The target is a hydrolase from Faecalibacterium.

Target sequence: MYTSPIRLITVDLDGTLLNDQKEMTPRTRAALEAASDRGVEIVPATGRTVAGLPADLLAIKGLHYAITANGARTMDLATGQPIQELYIPRDKALAAYDVLMQYDCLVDLFQDGQGYTTEANRAAAVRFVPDNLRAYVLNTRKTLPDLRAFITQQERGLEKLTIFFVDDAERQKAWAAVEALGVNVVSSLPLNMEINAAGVDKGTGLMALAELLKLPVSSLMAMGDGGNDIGMIRAAGLGVAMGNAFPDVKAAANHITASNNEDGAALAIETFVLEDNTKTL

Starting binder: MKKYEEFKNDAELIKYQLLRDIGVLERLIQHPKRYGLNDEQVEFVKERKAEFAQKYLEIEEKEK

Computed backbone of the complex, before any changes:
């Protein structure tokens, strides 16, 4: 099954490729580039936009595609054009937004690869956004006067909602209420929610790339640590959970590697891609 | 976009992928603000682009 030569690797960033210092180690970079030297596609799969991808990752050999916004946008990095866009229907995005406004949370939007916020949300970020993400969130969002009005203008639907809480009980109530609207709700952090269109996740992006490149499932490897990674881990012929992964992520995977602080992604690539020495150029 | 099985051999696949890599890096160089690159990072990307171009030429020479 997953013993076929791996031809494409999808890999999450935070908690997977990046250690807790948000760095990609030299061992991990070397493993990615060695795989790409064998013709393997390296595909970041993230809840972020393309602009949120680290520059030193974008510059490695073998990155031609990215799965962004948890599968809402699958991008061709060489052309800058989307391969696939799967957006929340506008009426469902408005309903979800209105439900969320009844809870103690911070709600930002993504549309067409751009994050949007309000001045009130910027002021509240110190309360809701974890310290290690706050600079990223504040520096990657454009400020709008009214997010609801912005959603009403999105005739093609909305890419993604991203939500931060301070209280998990509040988050669980909001989760149940929003999920009942028929959207996909996931988390990548203990106190967040991310909302995509029904049936859209990183696995949807992975399968779009497999179809584009005519790659069999047995040649696909996916690595992740969070609940938003389960879709791609299940879809790939070789699903790998990080040692730091949530229990349900580990249960979905074919293999569990070391943690993100122990070069777990590099170890998995070395084991499943590089120890098969069938090709060298 | 070519399917992977359409390539004659691995060298042809790798050369195609290198041209795609160069295309990605050229987009970063042309749109640094969109990709969050400062001047030092742009210079690093230019160096990587030159490295990929050289690798492409080396594979071309080996195929002769």
């Amino acid at each position: 099954m997953y013993t076929s030569p791996i031809r494409l690797i999808t890999v999450d960033l935070d908690g997977t490729l990046l250690n807790d210092q948000k760095e990609m180690t030299p061992r991990t970079r070397a493993a990615l580039e060695a795989a790409s030297d064998r013709g393997v596609e390296i595909v970041p799969a993230t809840g972020r936009t393309v602009a949120g991808l680290p520059a030193d990752l974008l510059a490695i050999k073998g990155l031609h595609y990215a799965i962004t916004a948890n599968g809402a946008r699958t991008m061709d990095l060489a052309t800058g054009q989307p391969i696939q866009e799967l957006y929340i229907p506008r009426d469902k995005a408005l309903a979800a937004y209105d439900v969320l406004m009844q809870y103690d949370c911070l709600v930002d939007l993504f549309q067409d690869g751009q994050g949007y916020t309000t001045e009130a949300n910027r002021a509240a970020a110190v309360r809701f956004v974890p310290d290690n993400l706050r600079a990223y969130v504040l520096n990657t969002r454009k400020t709008l006067p009214d997010l609801r009005a912005f959603i009403t203008q999105q005739e093609r639907g909305l890419e993604k909602l991203t939500i931060f809480f301070v209280d998990d009980a509040e988050r669980q109530k909001a989760w149940a209420a929003v999920e009942a609207l028929g959207v996909n709700v996931v988390s990548s952090l203990p106190l967040n929610m991310e909302i995509n269109a029904a049936g859209v996740d990183k696995g949807t992006g992975l399968m779009a790339l497999a179809e584009l490149l005519k790659l069999p499932v047995s040649s696909l490897m996916a690595m992740g640590d969070g609940g938003n990674d389960i879709g791609m881990i299940r879809a790939a012929g070789l699903g790998v959970a990080m040692g730091n992964a949530f229990p349900d992520v580990k249960a979905a995977a074919n293999h569990i590697t070391a943690s993100n602080n122990e070069d777990g992604a590099a170890l998995a690539i070395e084991t499943f891609v590089l120890e098969d020495n069938t090709k060298t150029l | 976009m070519k399917k992977y099985e359409e390539f004659k051999n691995d060298a042809e696949l790798i050369k195609y992928q290198l041209l795609r890599d160069i295309g990605v890096l050229e987009r970063l160089i042309q749109h640094p603000k969109r990709y969050g690159l400062n001047d030092e990072q742009v210079e690093f990307v230019k160096e990587r682009k030159a490295e990929f171009a050289q690798k492409y030429l080396e594979i071309e020479e080996k195929e002769k």

All structures here are computed, and every effect on binding is a prediction from a model's assessment of the interface, not a measurement.

The first trial changes the binder's Asp10 to Tyr and Arg20 to Tyr. The variant scores far below the starting design, which remains the template, the best design so far and the one that receives each new set of mutations. Both positions lie in the binder's first helix. Asp10 has no steady contact, but Arg20 rests against target His64, hydrogen-bonds to Tyr65 and forms a salt bridge with Asp76. The model cannot place the variant reliably, plausibly because tyrosine lacks the charge to pair with that aspartate.

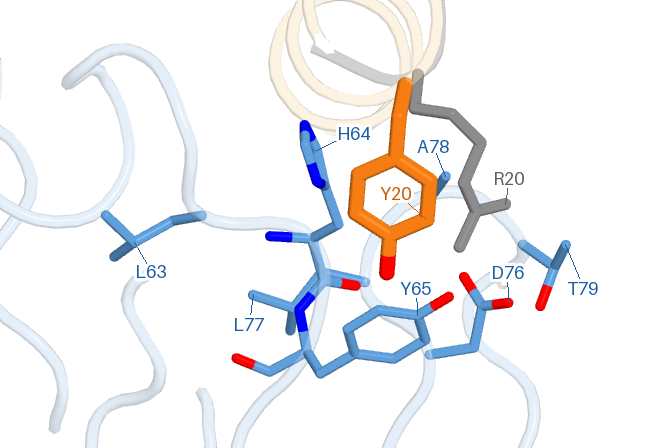
Arg20 to Tyr, overlaid on the template's pose near target His64, Tyr65 and Asp76, with the old side chain gray, the new one orange and target residues blue. In every panel, a dashed line is a polar contact in that particular model; the discussion ignores those that don't recur across predictions.

Next come Ile14 to Tyr, Arg20 to Leu and Arg27 to Met, all in the first helix. Predicted affinity falls sharply, and the template stays. Ile14 only grazes the target, whereas Arg27 lies along target Ala78, Thr79 and Gly80 and hydrogen-bonds to the Thr79 backbone. Hydrophobic replacements cannot supply the polar bonds of either arginine, which may explain why no dependable binding mode emerges.

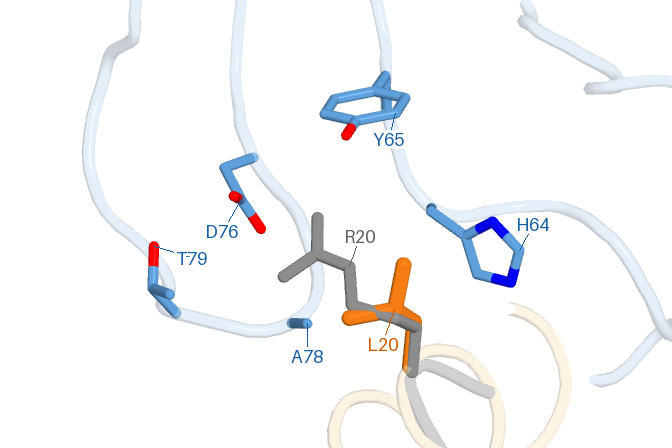
Arg20 to Leu on the template's pose, near target His64, Tyr65 and Asp76.

With Asp21 to Ser, Gly23 to Ala and Tyr35 to Phe, the modelled interface improves, and this variant becomes the template. In the first helix, Ser21 keeps the aspartate's hydrogen bond to target His64 but bonds to the backbone of Lys61 instead of Gly62. Ala23 settles against target Ala78, which glycine scarcely reached, and alanine generally stabilizes a helix better. Phe35, in the loop between the helices, retains the contact with target Val50. Meanwhile binder Arg27 shifts its hydrogen bond to the target's Leu77 backbone, and binder Gln41 leaves target Ala55. No single mutation can be credited.

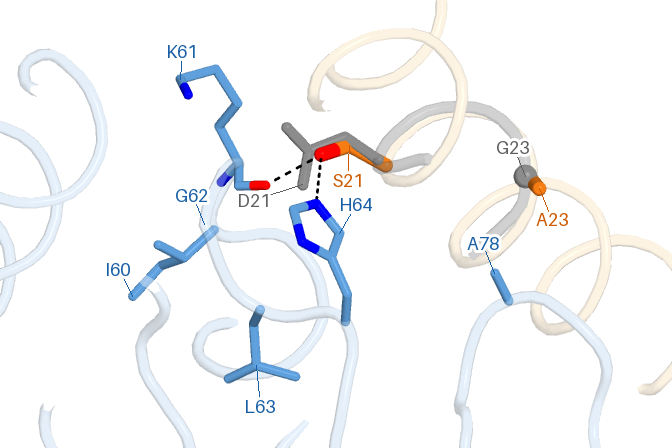
Asp21 to Ser and Gly23 to Ala, with target Lys61, Gly62, His64 and Ala78.

Gln17 to His together with Arg48 to Glu is predicted to be very harmful, so neither is kept. Gln17, in the first helix, hydrogen-bonds to target Glu41 and the Gly39 backbone, while its own backbone bonds to His64. Arg48, in the second helix, pairs with target Glu33 and bonds to the Ala59 backbone. The variant's position is uncertain. A rigid imidazole may not reproduce the amide's geometry, and Glu48 would face a like charge in Glu33.

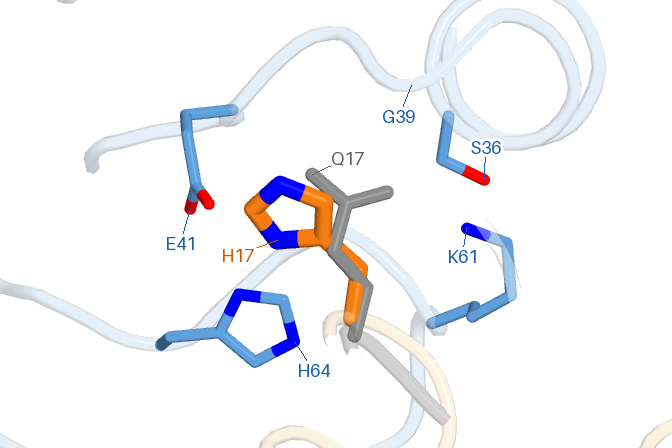
Gln17 to His on the template's pose, near target Gly39, Glu41 and His64.

The trial of Arg20 to Phe, Val24 to Thr and Arg27 to Asp gives a far poorer predicted binder and is set aside. Val24, in the first helix, normally nestles against target Leu77 and Ala78, a nonpolar spot that probably suits threonine less well. Both arginines are lost too, and without a trustworthy model of the complex the causes cannot be separated.

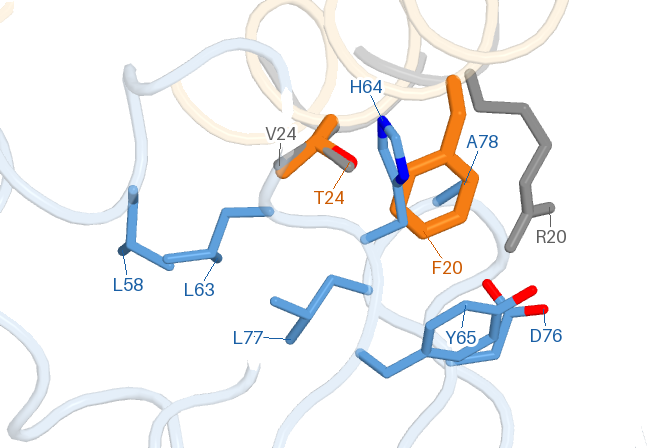
Arg20 to Phe and Val24 to Thr on the template's pose, near target Asp76, Leu77 and Ala78.

When Ile14 to His, Ser21 to Asp and Leu28 to Trp are combined, the modelled interface deteriorates, and the template is unchanged. His14 remains peripheral, and Trp28, in the first helix, meets target Leu58 as leucine did. Asp21 recovers its original bonds to target Gly62 and His64 in place of serine's bond to the Lys61 backbone, while binder Arg27 loses its bond to target Leu77. This is consistent with a preference for serine at 21, though it does not isolate one.

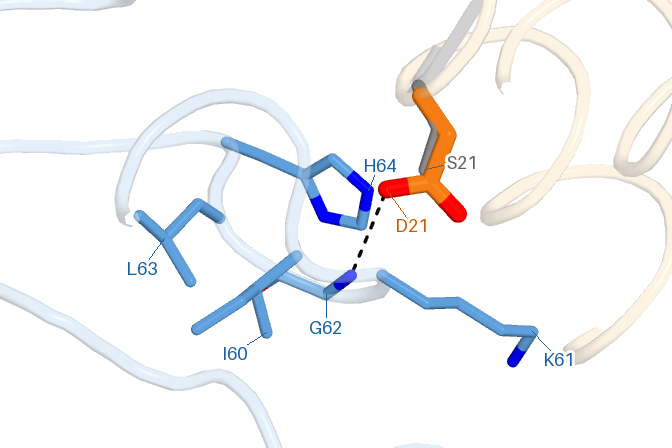
Ser21 to Asp, with target Lys61, Gly62 and His64.

Arg20 to Phe and Arg27 to Asp return, now with Arg34 to Glu. The design scores far below the template and is dropped. Arg34, in the connecting loop, only brushes target Ala51. The model again finds no convincing placement, this time with Val24 intact, so suspicion falls on the loss of Arg20 and Arg27.

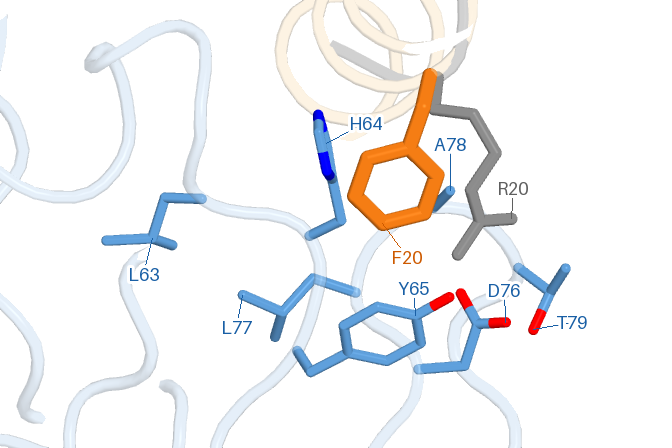
Arg20 to Phe on the template's pose, near target His64, Tyr65 and Asp76.

Under Val24 to Ile, Arg27 to Thr and Phe52 to Asp, predicted affinity falls steeply, and the template stands. Phe52, in the second helix, leans on target Lys61. Aspartate could attract that lysine but offers little surface for its aliphatic stem, and threonine is probably too short to replace the bond from Arg27 to the target backbone. These remain inferences, since the variant's docking is unresolved.

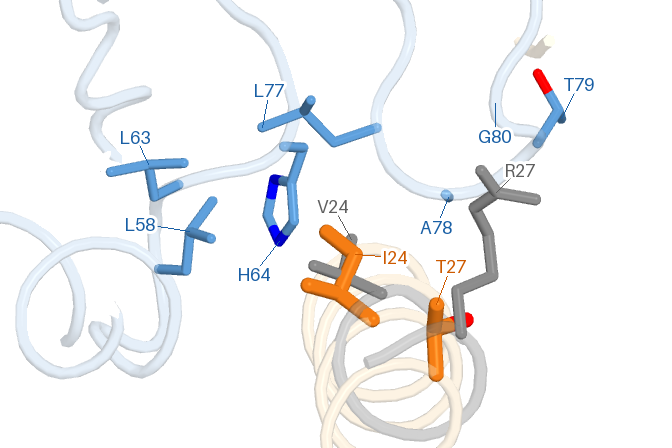
Val24 to Ile and Arg27 to Thr, with target Leu77, Ala78, Thr79 and Gly80.

Lys3 to Glu with Leu25 to Gln yields a better predicted binder, which becomes the new template. Glu3, in the N-terminal loop, touches target Lys214 as lysine did, but now with an opposite charge, although no salt bridge is seen. Gln25, in the first helix, keeps leucine's contact with target Ala59 and adds a hydrogen bond to the Leu58 backbone. Binder Met1, Phe35 and Gln41 also gain contacts with target Leu213, Leu58 and Ala55, respectively. Either mutation, or both, may be responsible.

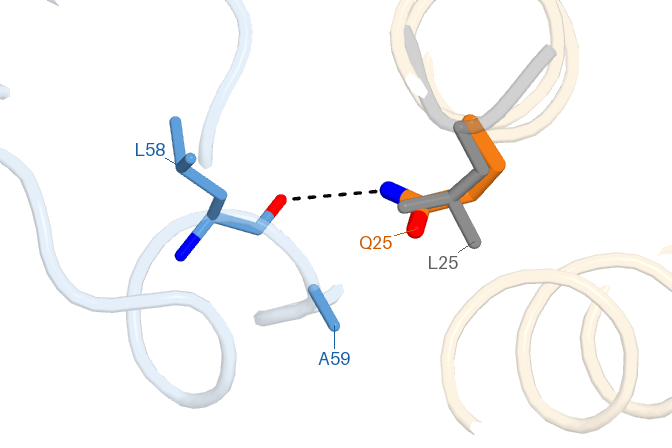
Leu25 to Gln, with target Leu58 and Ala59.

The pairing of Tyr4 to Glu and Arg20 to Gln is predicted to be severely harmful and is not retained. Tyr4, in the N-terminal loop, lies against target Arg7 and Leu215, and glutamate lacks its broad ring. Glutamine can donate hydrogen bonds but cannot form a salt bridge with target Asp76. The complex is no longer modelled with confidence, hinting that polarity alone is insufficient at 20.

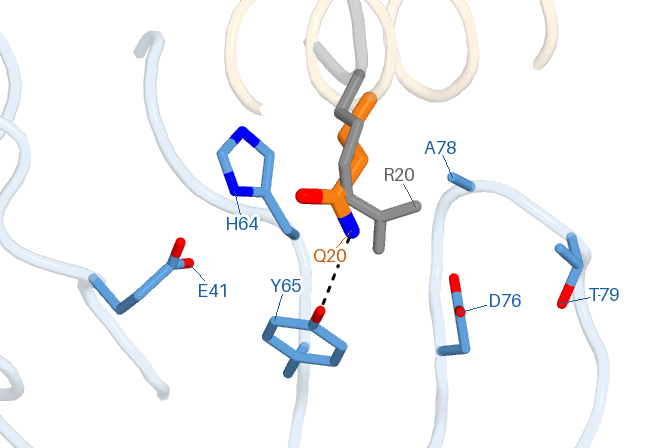
Arg20 to Gln, with target His64, Tyr65 and Asp76.

After Gln17 to Phe and Val24 to Ile, the modelled interface deteriorates greatly, so the template holds. Phenylalanine's ring cannot hydrogen-bond to target Gly39 or Glu41, and isoleucine may crowd the space that valine fills beside target His64, Leu77 and Ala78. No reliable arrangement is found to distinguish these explanations.

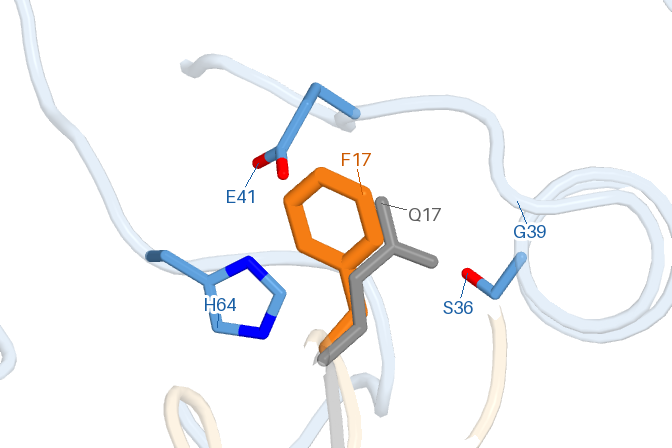
Gln17 to Phe on the template's pose, near target Gly39, Glu41 and His64.

Gln17 to His is tried again, this time with Ala23 to Phe. The pair scores far below the template and is discarded. The binder's position is undetermined even with Arg48 present, which adds to the case against histidine at 17. However, a large ring may also fit badly where Ala23 meets target Ala78.

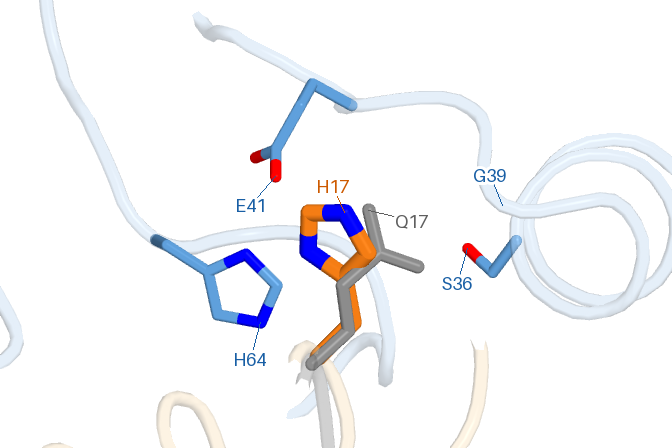
Gln17 to His on the template's pose, near target Ser36, Gly39 and Glu41.

Changing Gln17 to Thr, Ser21 to Trp and Gln25 to Trp makes a much poorer predicted binder, and the template is kept. The original residues run along one helical face and hydrogen-bond to the target backbone at Gly39, Lys61 and Leu58, respectively. Threonine probably falls short, while tryptophans may hold the helix away from the surface. The model settles on no credible placement.

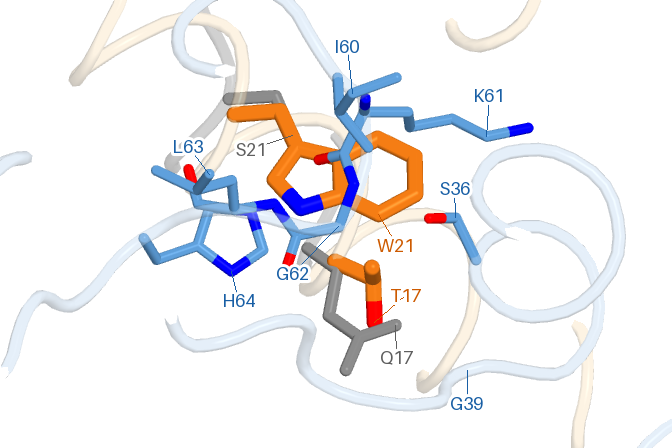
Ser21 to Trp and Gln17 to Thr on the template's pose, near target Gly39, Lys61 and His64.

For Gln17 to Tyr with Phe35 to Tyr, predicted affinity falls a long way, and neither mutation carries forward. Phe35 sits against target Val50 and Leu58, but the starting design accommodated tyrosine there. Position 17 is therefore the likelier reason the variant cannot be placed, as tyrosine's hydroxyl lies well beyond where the amide made its bonds.

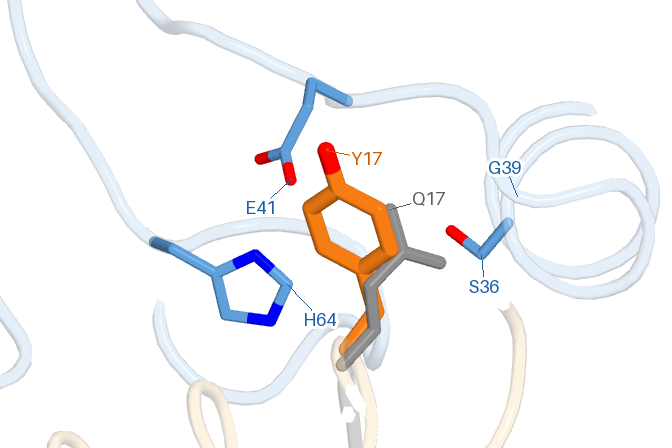
Gln17 to Tyr on the template's pose, near target Gly39, Glu41 and His64.

Leu13 to Pro, Phe35 to Val and Arg48 to Gln together score far below the template, which is retained. Leu13 has no steady target contact, but proline could distort the first helix just ahead of Gln17. Valine offers less surface to target Val50 and Leu58, and glutamine forfeits the salt bridge to target Glu33. Any of these could account for the ill-defined complex.

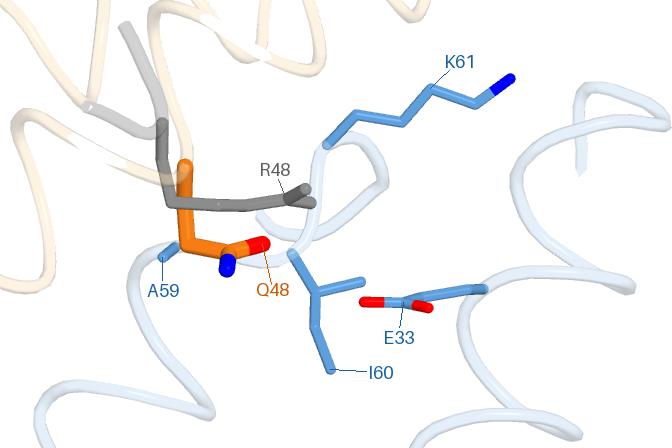
Arg48 to Gln, with target Glu33 and Ala59.

Tyr4 to Trp with Glu5 to Lys is predicted to be harmless, scoring about level with the template without replacing it. Trp4 keeps the contact with target Arg7 and trades Leu215 for Gly39, suggesting that either aromatic ring can serve. Position 5, in the same loop, has no steady contact with either charge.

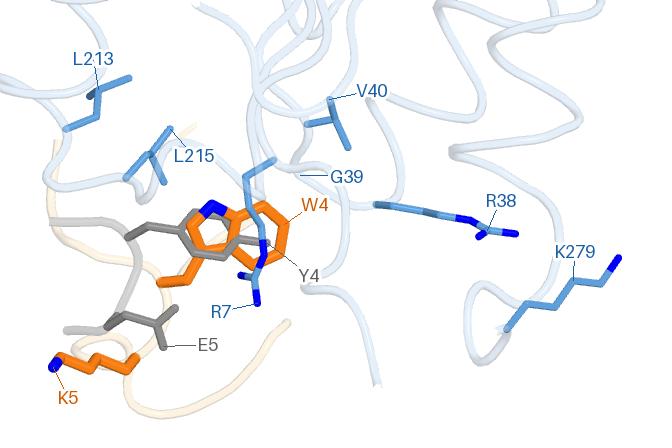
Tyr4 to Trp and Glu5 to Lys, with target Arg7, Gly39 and Leu215.

With Phe35 to Met and Arg48 to Met, the modelled interface deteriorates severely, and the template stays. Met35 only skims target Val50 and Ala51, no longer reaching Leu58. Met48 loses the salt bridge to target Glu33 and the bond to the Ala59 backbone. Binder Gln25 also loses its hydrogen bond, and Met1 and Val24 part from target Leu213 and His64, suggesting a wider loosening.

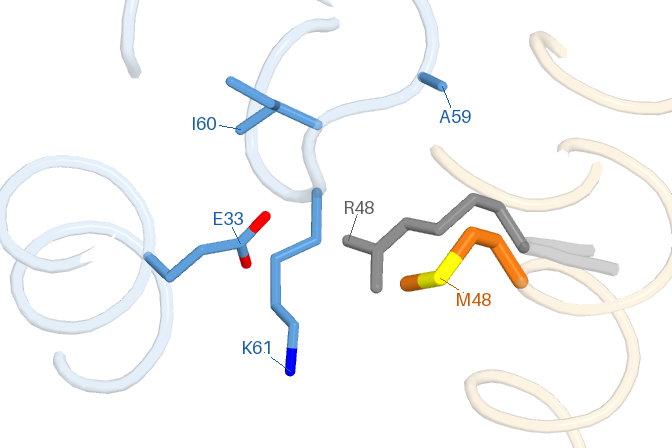
Arg48 to Met, with target Glu33 and Ala59.

The best design overall carries Lys3 to Glu, Asp21 to Ser, Gly23 to Ala, Leu25 to Gln and Tyr35 to Phe. It scores far above the start, and its interface is predicted with confidence.

Final binder: MKEYEEFKNDAELIKYQLLRSIAVQERLIQHPKRFGLNDEQVEFVKERKAEFAQKYLEIEEKEK

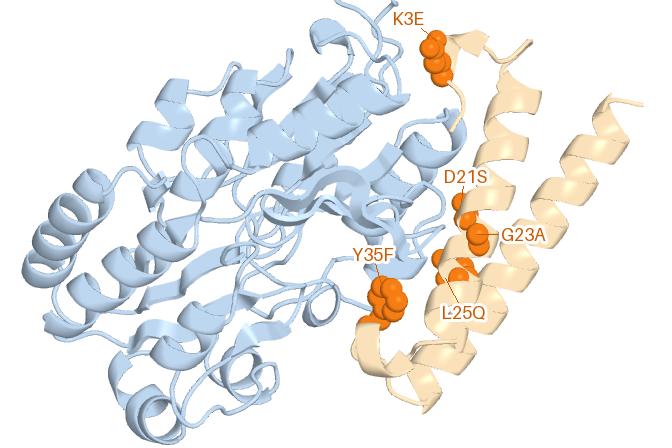
The whole final complex, with the target pale blue, the binder pale orange and side chains that differ from the start as orange spheres.

Although mutations were always tested in groups, the predictions favor a polar face on the binder's first helix. Gln17 supplies an amide for target Gly39 and Glu41, and Arg20 a long positive side chain for Tyr65 and Asp76. Ser21, Gln25 and Arg27 bond to the target backbone, with compact Ala23 and Val24 alongside target Ala78. Beyond this helix, the favored design has Phe35 against target Val50 and Leu58, Arg48 paired with target Glu33, an aromatic ring at 4 beside target Arg7, and Glu3 near target Lys214. The predictions argue against replacing Gln17, Arg20, Arg27 or Arg48, since every variant that did so scored far below its template, and they give no support to bulkier side chains at positions 21, 23, 24 or 25.